# Substitutions in a nanobody directed at mitomycin resistance protein

The target was a bacterial mitomycin resistance protein.

Target sequence: MKTTRTGNDDKIVRLTDIPNIGPAMARDLNLLGIKQPEQLRGRDPYLLYGDLCRITGKHQDPCVLDVFIAAVRFLAGEPARPWYHYTAERKATLRRKKAADGSR

Starting nanobody, numbered sequentially rather than by antibody convention: QVQLQESGGGLVQAGGSLRLSCAASGGTISNYNVAWFRQAPGKAREFAAGITAKDGSTDYEDSVKGRFTISRDNAKNTMYLQMNSLKPEDTAVYYCAAFGLSPYDGPSDEDEGYYWGKGTQVTVSS

The two are predicted to dock like this:
Amino acid sequence: MKTTRTGNDDKIVRLTDIPNIGPAMARDLNLLGIKQPEQLRGRDPYLLYGDLCRITGKHQDPCVLDVFIAAVRFLAGEPARPWYHYTAERKATLRRKKAADGSR
Amino acid sequence: QVQLQESGGGLVQAGGSLRLSCAASGGTISNYNVAWFRQAPGKAREFAAGITAKDGSTDYEDSVKGRFTISRDNAKNTMYLQMNSLKPEDTAVYYCAAFGLSPYDGPSDEDEGYYWGKGTQVTVSS
Repeated sequence: MKTTRTGNDDKIVRLTDIPNIGPAMARDLNLLGIKQPEQLRGRDPYLLYGDLCRITGKHQDPCVLDVFIAAVRFLAGEPARPWYHYTAERKATLRRKKAADGSR
Repeated sequence: QVQLQESGGGLVQAGGSLRLSCAASGGTISNYNVAWFRQAPGKAREFAAGITAKDGSTDYEDSVKGRFTISRDNAKNTMYLQMNSLKPEDTAVYYCAAFGLSPYDGPSDEDEGYYWGKGTQVTVSS
């Protein structure tokens, strides 16, 4: 349990220093114009995921969205958590969005 | 293809304890990040506890931290959730789930995610 706010701010220099973010995820963030952790701070992970799908022209694995949620929350000072911590929240949020669209 | 089966749910009085089991077949549980989720009546499913494949690091939702303990027995291909000091608010269907080592390793369907069990009911009476 070594995921305090102090650790977050002092040791995060590269995108791959962020929990859950390896080289493949860092390349996806680069496609979004995000090269440094500061550029990810405060972003909307749902919009980032939608932009990634649009830019690449393909539906990305939904767990990529979970990584974006985890990363943004970690940079906001929450503890480091694995991406699947957010899977249920993500599914619930997307279900609400589909319902609000009125399509069924 | 991994199949997960929960057991150990039931009715228990507040303050009591239960131990849930999640037995895996069709795959080796130590190759996956594994977690428990729960869904209370009328509410969205939420994360409760998880344990990583890599080093066994654990993660808990704040409302269960200190009361719940996740563990696994790789020899039995089984994950466990020890639930102590149970409260009526813990009443839910509890699901086990398995996730790949990387977010790119999961099954392909946009809303399905990884492998999920069918759930086991835990009811905590006041």

All structures and changes in binding were computed, not measured.

## 1. G100K

Gly100, in the binder's CDR3, only grazed the target's Trp83. Predicted binding after G100K was better than that of the starting design, and the variant became the parent sequence. Lys100 formed a salt bridge with target Asp61 and lay against Cys63, probably profiting from both its charged tip and its aliphatic stem. Elsewhere, binder Thr52 gained hydrogen bonds to target Tyr84, while binder Tyr104 lost contact with target Val64.

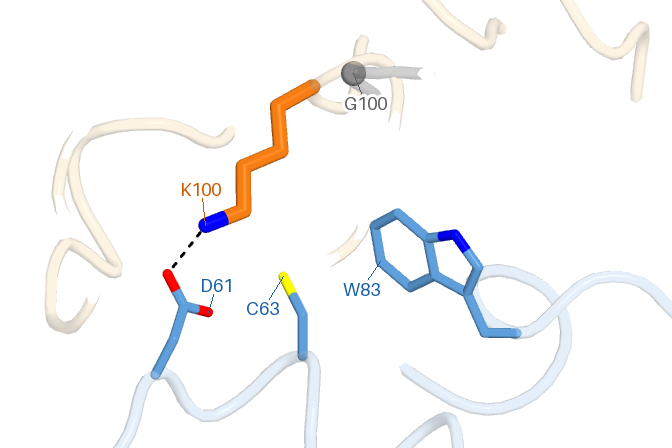
G100K, with the old side chain gray, the new one orange, and target Asp61, Cys63 and Trp83 blue. The close-ups each come from a single predicted structure, whose polar contacts are dashed; only those that persist from model to model count as bonds in the text.

## 2. F99W

Phe99 of CDR3 rested against the target's Trp83, Tyr84 and Thr87. The computed affinity of the F99W variant came out far behind that of the parent sequence, so Phe99 stayed. No reliable binding geometry emerged, possibly because the larger indole did not fit.

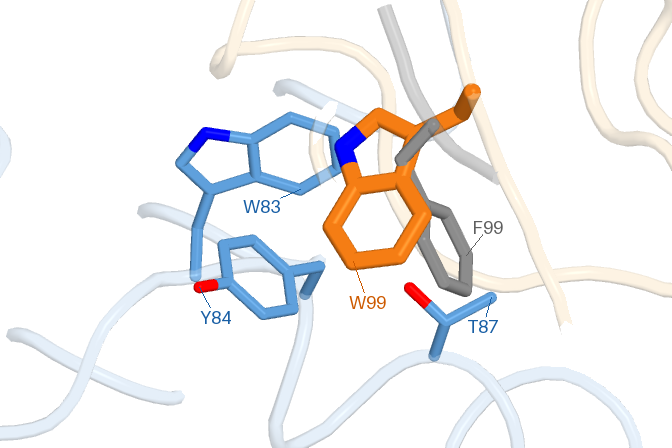
F99W laid onto the parent pose, with target Trp83, Tyr84 and Thr87.

## 3. T52I

Thr52 of CDR2 made backbone and side-chain hydrogen bonds with target Tyr84. Modeling suggested that, upon T52I, the binder lost much of its affinity, and the substitution was dropped. The variant could not be placed with confidence; the missing hydroxyl and added bulk may both have contributed.

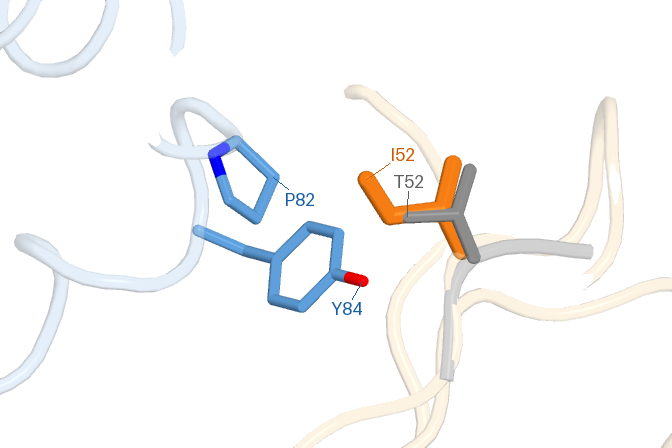
T52I laid onto the parent pose, with target Pro82 and Tyr84.

## 4. I51Y

Ile51 of CDR2 shared a backbone hydrogen bond with target Tyr84. With I51Y, the binder was expected to bind more tightly, and the substitution joined G100K in the parent sequence. Tyr51 kept the same bond, and binder Tyr114 gained packing against target Lys91. The local contacts did not explain the improvement.

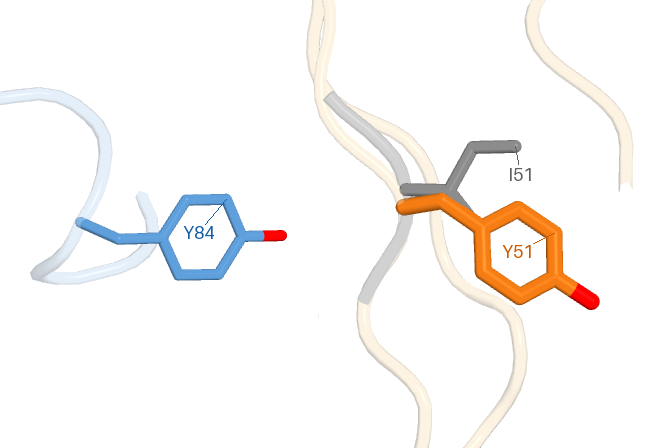
I51Y beside target Tyr84.

## 5. N33D

Asn33 of CDR1 lay against target Tyr84. Predicted binding after N33D was far worse than that of the parent sequence, which was kept. Asp33 found no stable contact, and the binder shifted: its Phe37, Phe99 and Lys100 parted from target Ala88, Thr87 and Asp61, respectively. A carboxylate is costly to strip of water and was probably unwelcome beside the aromatic ring.

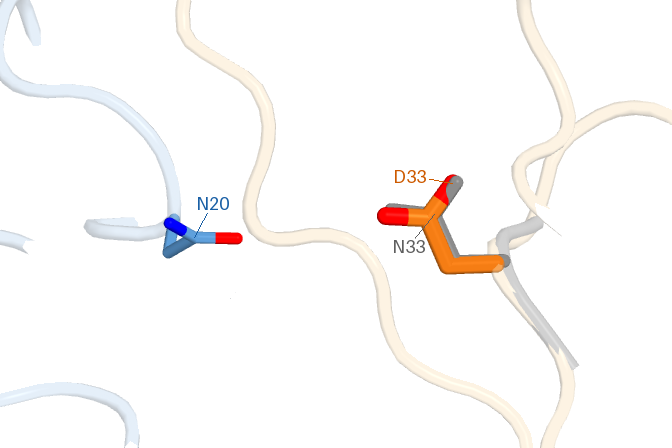
N33D, with the parent laid onto the new pose and target Asn20 drawn.

## 6. T52S

This substitution removed the methyl group from binder Thr52, a hydrogen-bonding partner of target Tyr84. Set against the parent sequence, the T52S variant came out behind in modeled affinity and was discarded. Ser52 scarcely reached Tyr84, and binder Phe47 also lost contact with that residue. The methyl group may have held the hydroxyl in a bonding orientation.

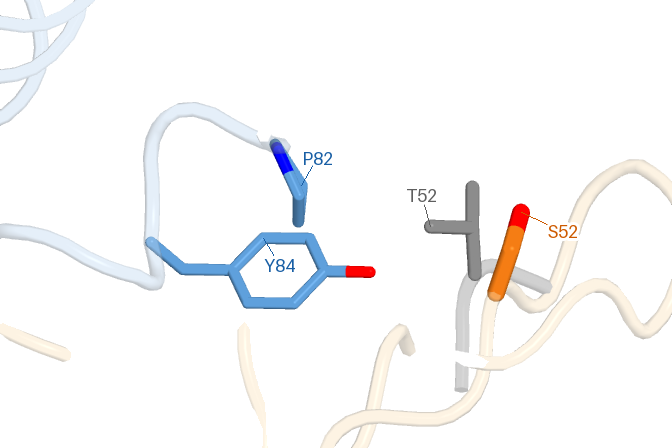
T52S with target Pro82 and Tyr84.

## 7. T52V

Valine offered the shape of binder Thr52 without the hydroxyl available to target Tyr84. Modeling suggested a large loss of affinity upon T52V, so threonine remained. No dependable pose was found. Together with the isoleucine and serine variants, this implied that both the hydroxyl and the branch mattered, the hydroxyl more.

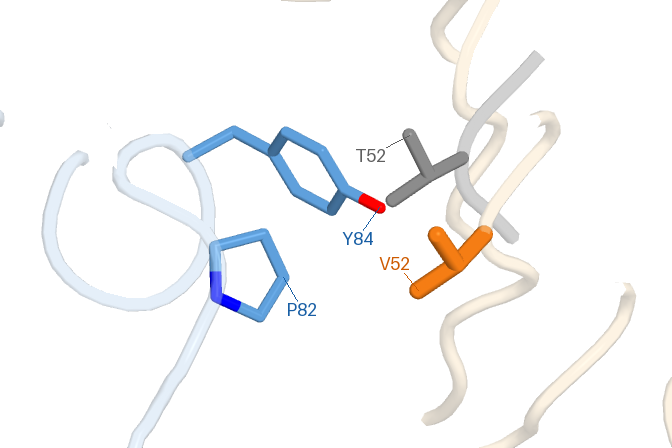
T52V with target Pro82 and Tyr84.

## 8. D59L

Asp59 of CDR2 formed a salt bridge with target Arg81, touched Pro82 and hydrogen-bonded to His85. With D59L, the binder was expected to bind far less tightly, and the variant was set aside. Its placement was uncertain, plausibly because leucine put a hydrocarbon group among polar partners.

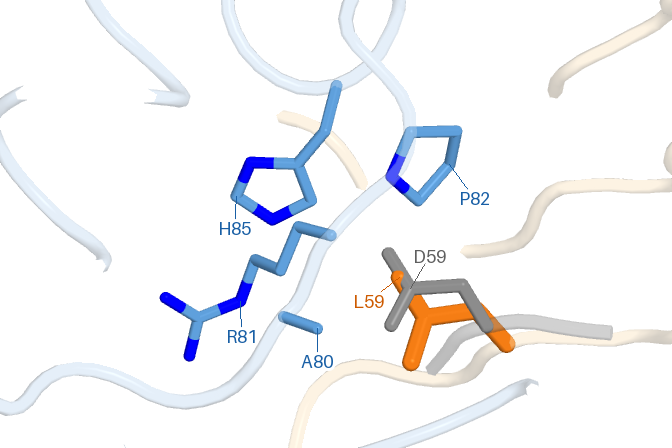
D59L with target Ala80, Arg81, Pro82 and His85.

## 9. Y104F

Tyr104 of CDR3 lay against target Ala24, Met25 and Asp28, hydrogen-bonding to the last. Predicted binding after Y104F was worse than that of the parent sequence, and tyrosine was retained. Phe104 still met Ala24 and Met25 but no longer Asp28, suggesting that a wholly nonpolar side chain suited this site less well.

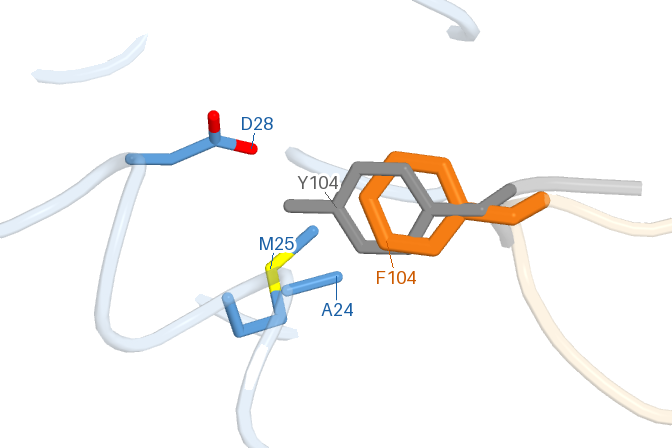
Y104F with target Ala24, Met25 and Asp28.

## 10. Y114D

Tyr114 of CDR3 leaned on target Lys91 and hydrogen-bonded to it. The computed affinity of the Y114D variant came out far ahead, making G100K+I51Y+Y114D the parent sequence. Asp114 formed a salt bridge with Lys91. This pairing of opposite charges apparently outweighed the loss of the ring and of the hydrogen bond between binder Asp59 and target His85.

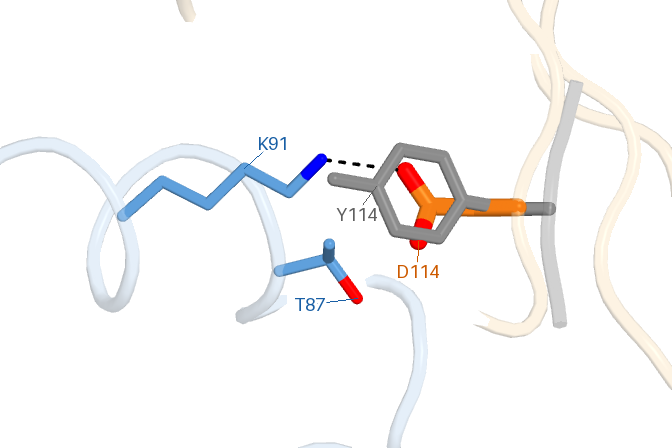
Y114D with target Thr87 and Lys91.

## 11. A35M

Ala35 of CDR1 touched target Tyr84. Modeling suggested that, upon A35M, affinity fell sharply, and the substitution was not kept. No convincing complex was obtained, perhaps because methionine intruded on the space occupied by Tyr84.

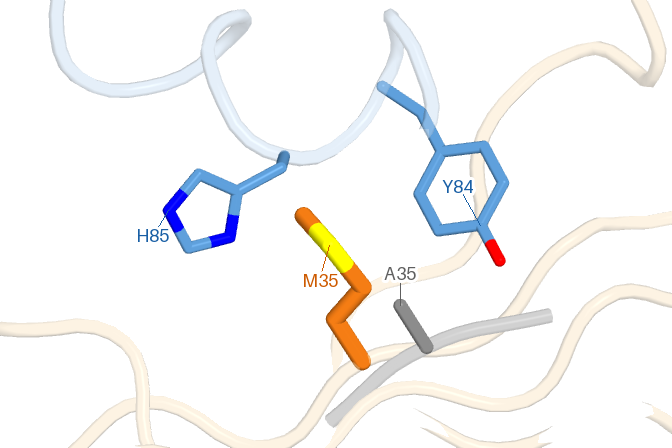
A35M with target Tyr84 and His85.

## 12. Y104E

In the parent sequence, Tyr104 covered target Ala24 and Met25 and hydrogen-bonded to Asp28. With Y104E, the binder was expected to bind about as tightly, and the parent stood. Glu104 gave up those contacts and brought its negative charge close to that of Asp28. The contacts did not explain why this was tolerated when phenylalanine was not.

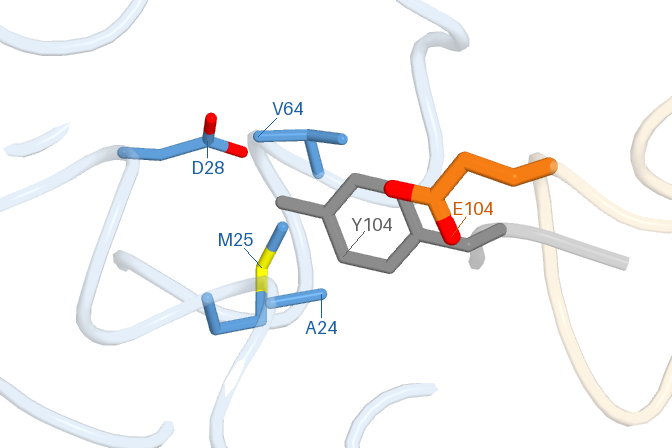
Y104E with target Ala24, Met25, Asp28 and Val64.

## 13. S108E

Ser108 of CDR3 had no persistent contact with the target. Predicted binding after S108E was on par with that of the parent sequence, which was left unchanged. Glu108 likewise found no partner, and its charge presumably remained in solvent.

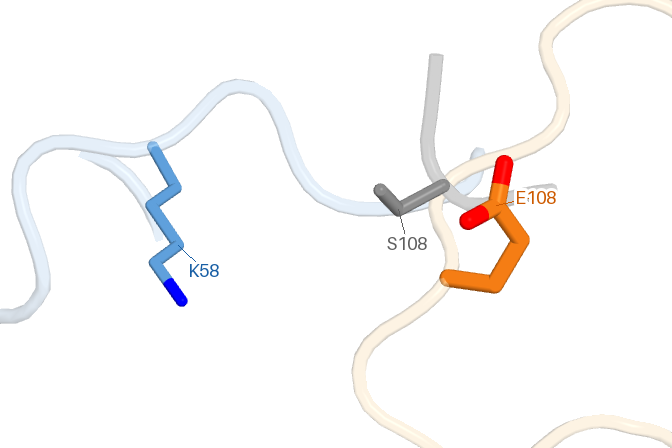
S108E with target Lys58.

## 14. D114H

Binder Asp114 was paired with target Lys91 in a salt bridge. Set against the parent sequence, the D114H variant came out behind in predicted affinity, so aspartate stayed. His114 made a hydrogen bond to Lys91 instead. Binder Asp59 regained its bond to target His85, and binder Tyr60 and Asp62 engaged target Arg81, apparently without compensating. Histidine, mostly neutral like tyrosine, probably lacked the charge that this position favored.

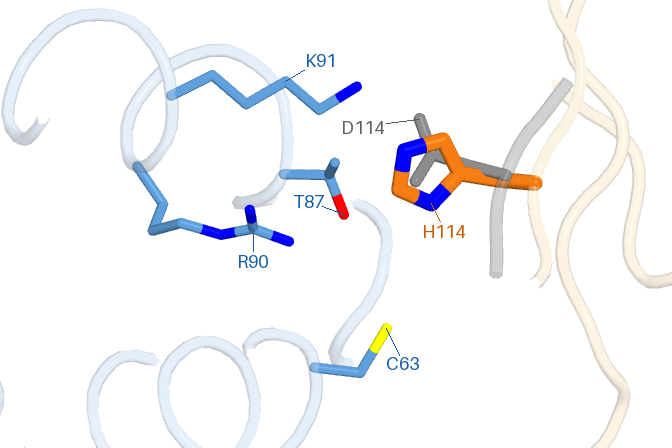
D114H with target Cys63, Thr87, Arg90 and Lys91.

## 15. N33P

Binder Asn33 flanked target Tyr84. Modeling suggested that, upon N33P, the binder lost affinity, and the variant was dropped. Pro33 still touched Tyr84, and binder Leu101 gained contacts with target Cys63 and Trp83. However, binder Thr52 lost its backbone bond to Tyr84, and binder Lys100 left target Asp61 and Cys63. Proline's constrained backbone may have disturbed the neighboring loops.

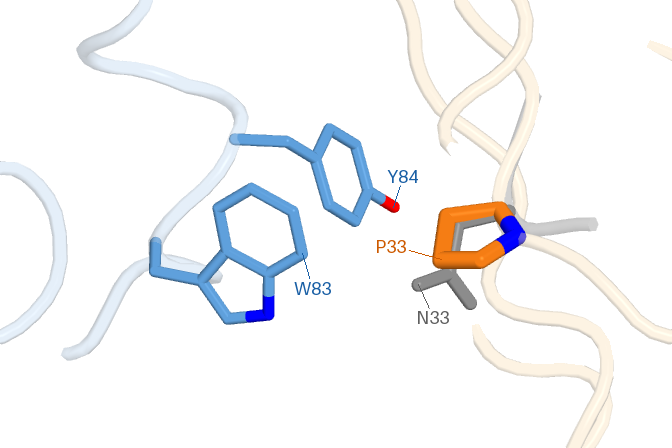
N33P with target Trp83 and Tyr84.

## 16. L101K

Leu101 of CDR3 made only glancing contact with target Trp83. With L101K, the binder was expected to bind about as tightly as before, and leucine was kept. Lys101 brushed Trp83 just as lightly, suggesting that neither side chain contributed much.

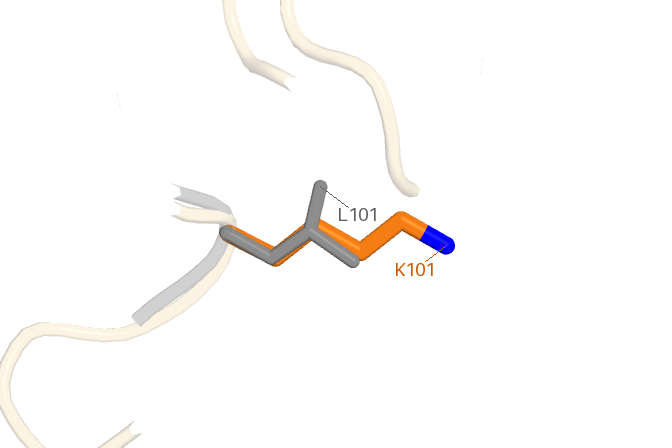
L101K, with no target residue near enough to be drawn.

## 17. A35L

Binder Ala35 presented only a methyl group to target Tyr84. Predicted binding after A35L was far worse than that of the parent sequence, and alanine remained. As with methionine, no trustworthy pose emerged, which pointed to a lack of room for larger side chains.

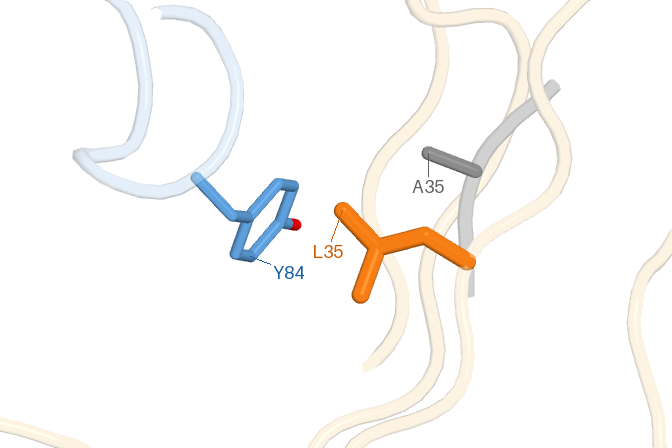
A35L beside target Tyr84.

## What the target favored

The best design was I51Y+G100K+Y114D, which had a confidently modeled interface and was predicted to bind far better than the starting nanobody.

Final sequence: QVQLQESGGGLVQAGGSLRLSCAASGGTISNYNVAWFRQAPGKAREFAAGYTAKDGSTDYEDSVKGRFTISRDNAKNTMYLQMNSLKPEDTAVYYCAAFKLSPYDGPSDEDEGDYWGKGTQVTVSS

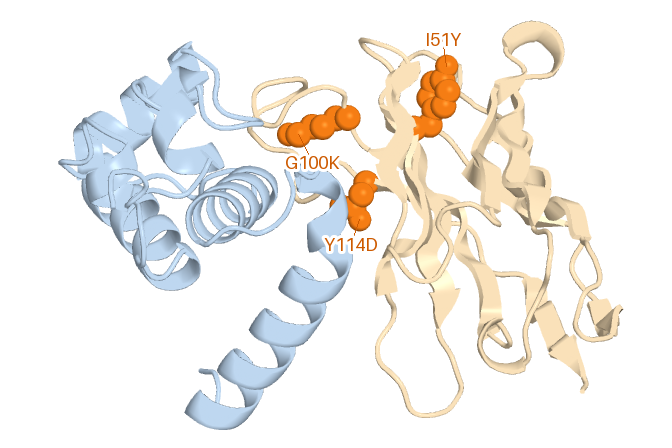
The final complex, with the target pale blue, the binder pale orange, and the side chains introduced by I51Y+G100K+Y114D as orange spheres.

The predictions favored a close fit around target Tyr84, supplied by binder Asn33, Ala35, Phe47, Thr52 and Phe99. Among the residues tried, the preferences were a neutral amide at position 33, a small side chain at 35, threonine's hydroxyl and methyl at 52, and phenyl over indole at 99. Tyrosine was preferred at 51 for reasons that remained unclear. Binder Phe37 and Arg45 met target Ala88, and binder Pro103 met target Cys63, Val64 and Val67, but these, like Phe47, were never varied.

Around this core, the predictions rewarded complementary charges: lysine at binder position 100 for target Asp61, and aspartate at 114, alongside binder Glu112, for target Lys91. Binder position 104 accepted tyrosine or glutamate, while 101 and 108 tolerated charge without benefit. The models argued against added bulk at 35 or 99, aspartate or proline at 33, and nonpolar replacements at 52, 59 or 104.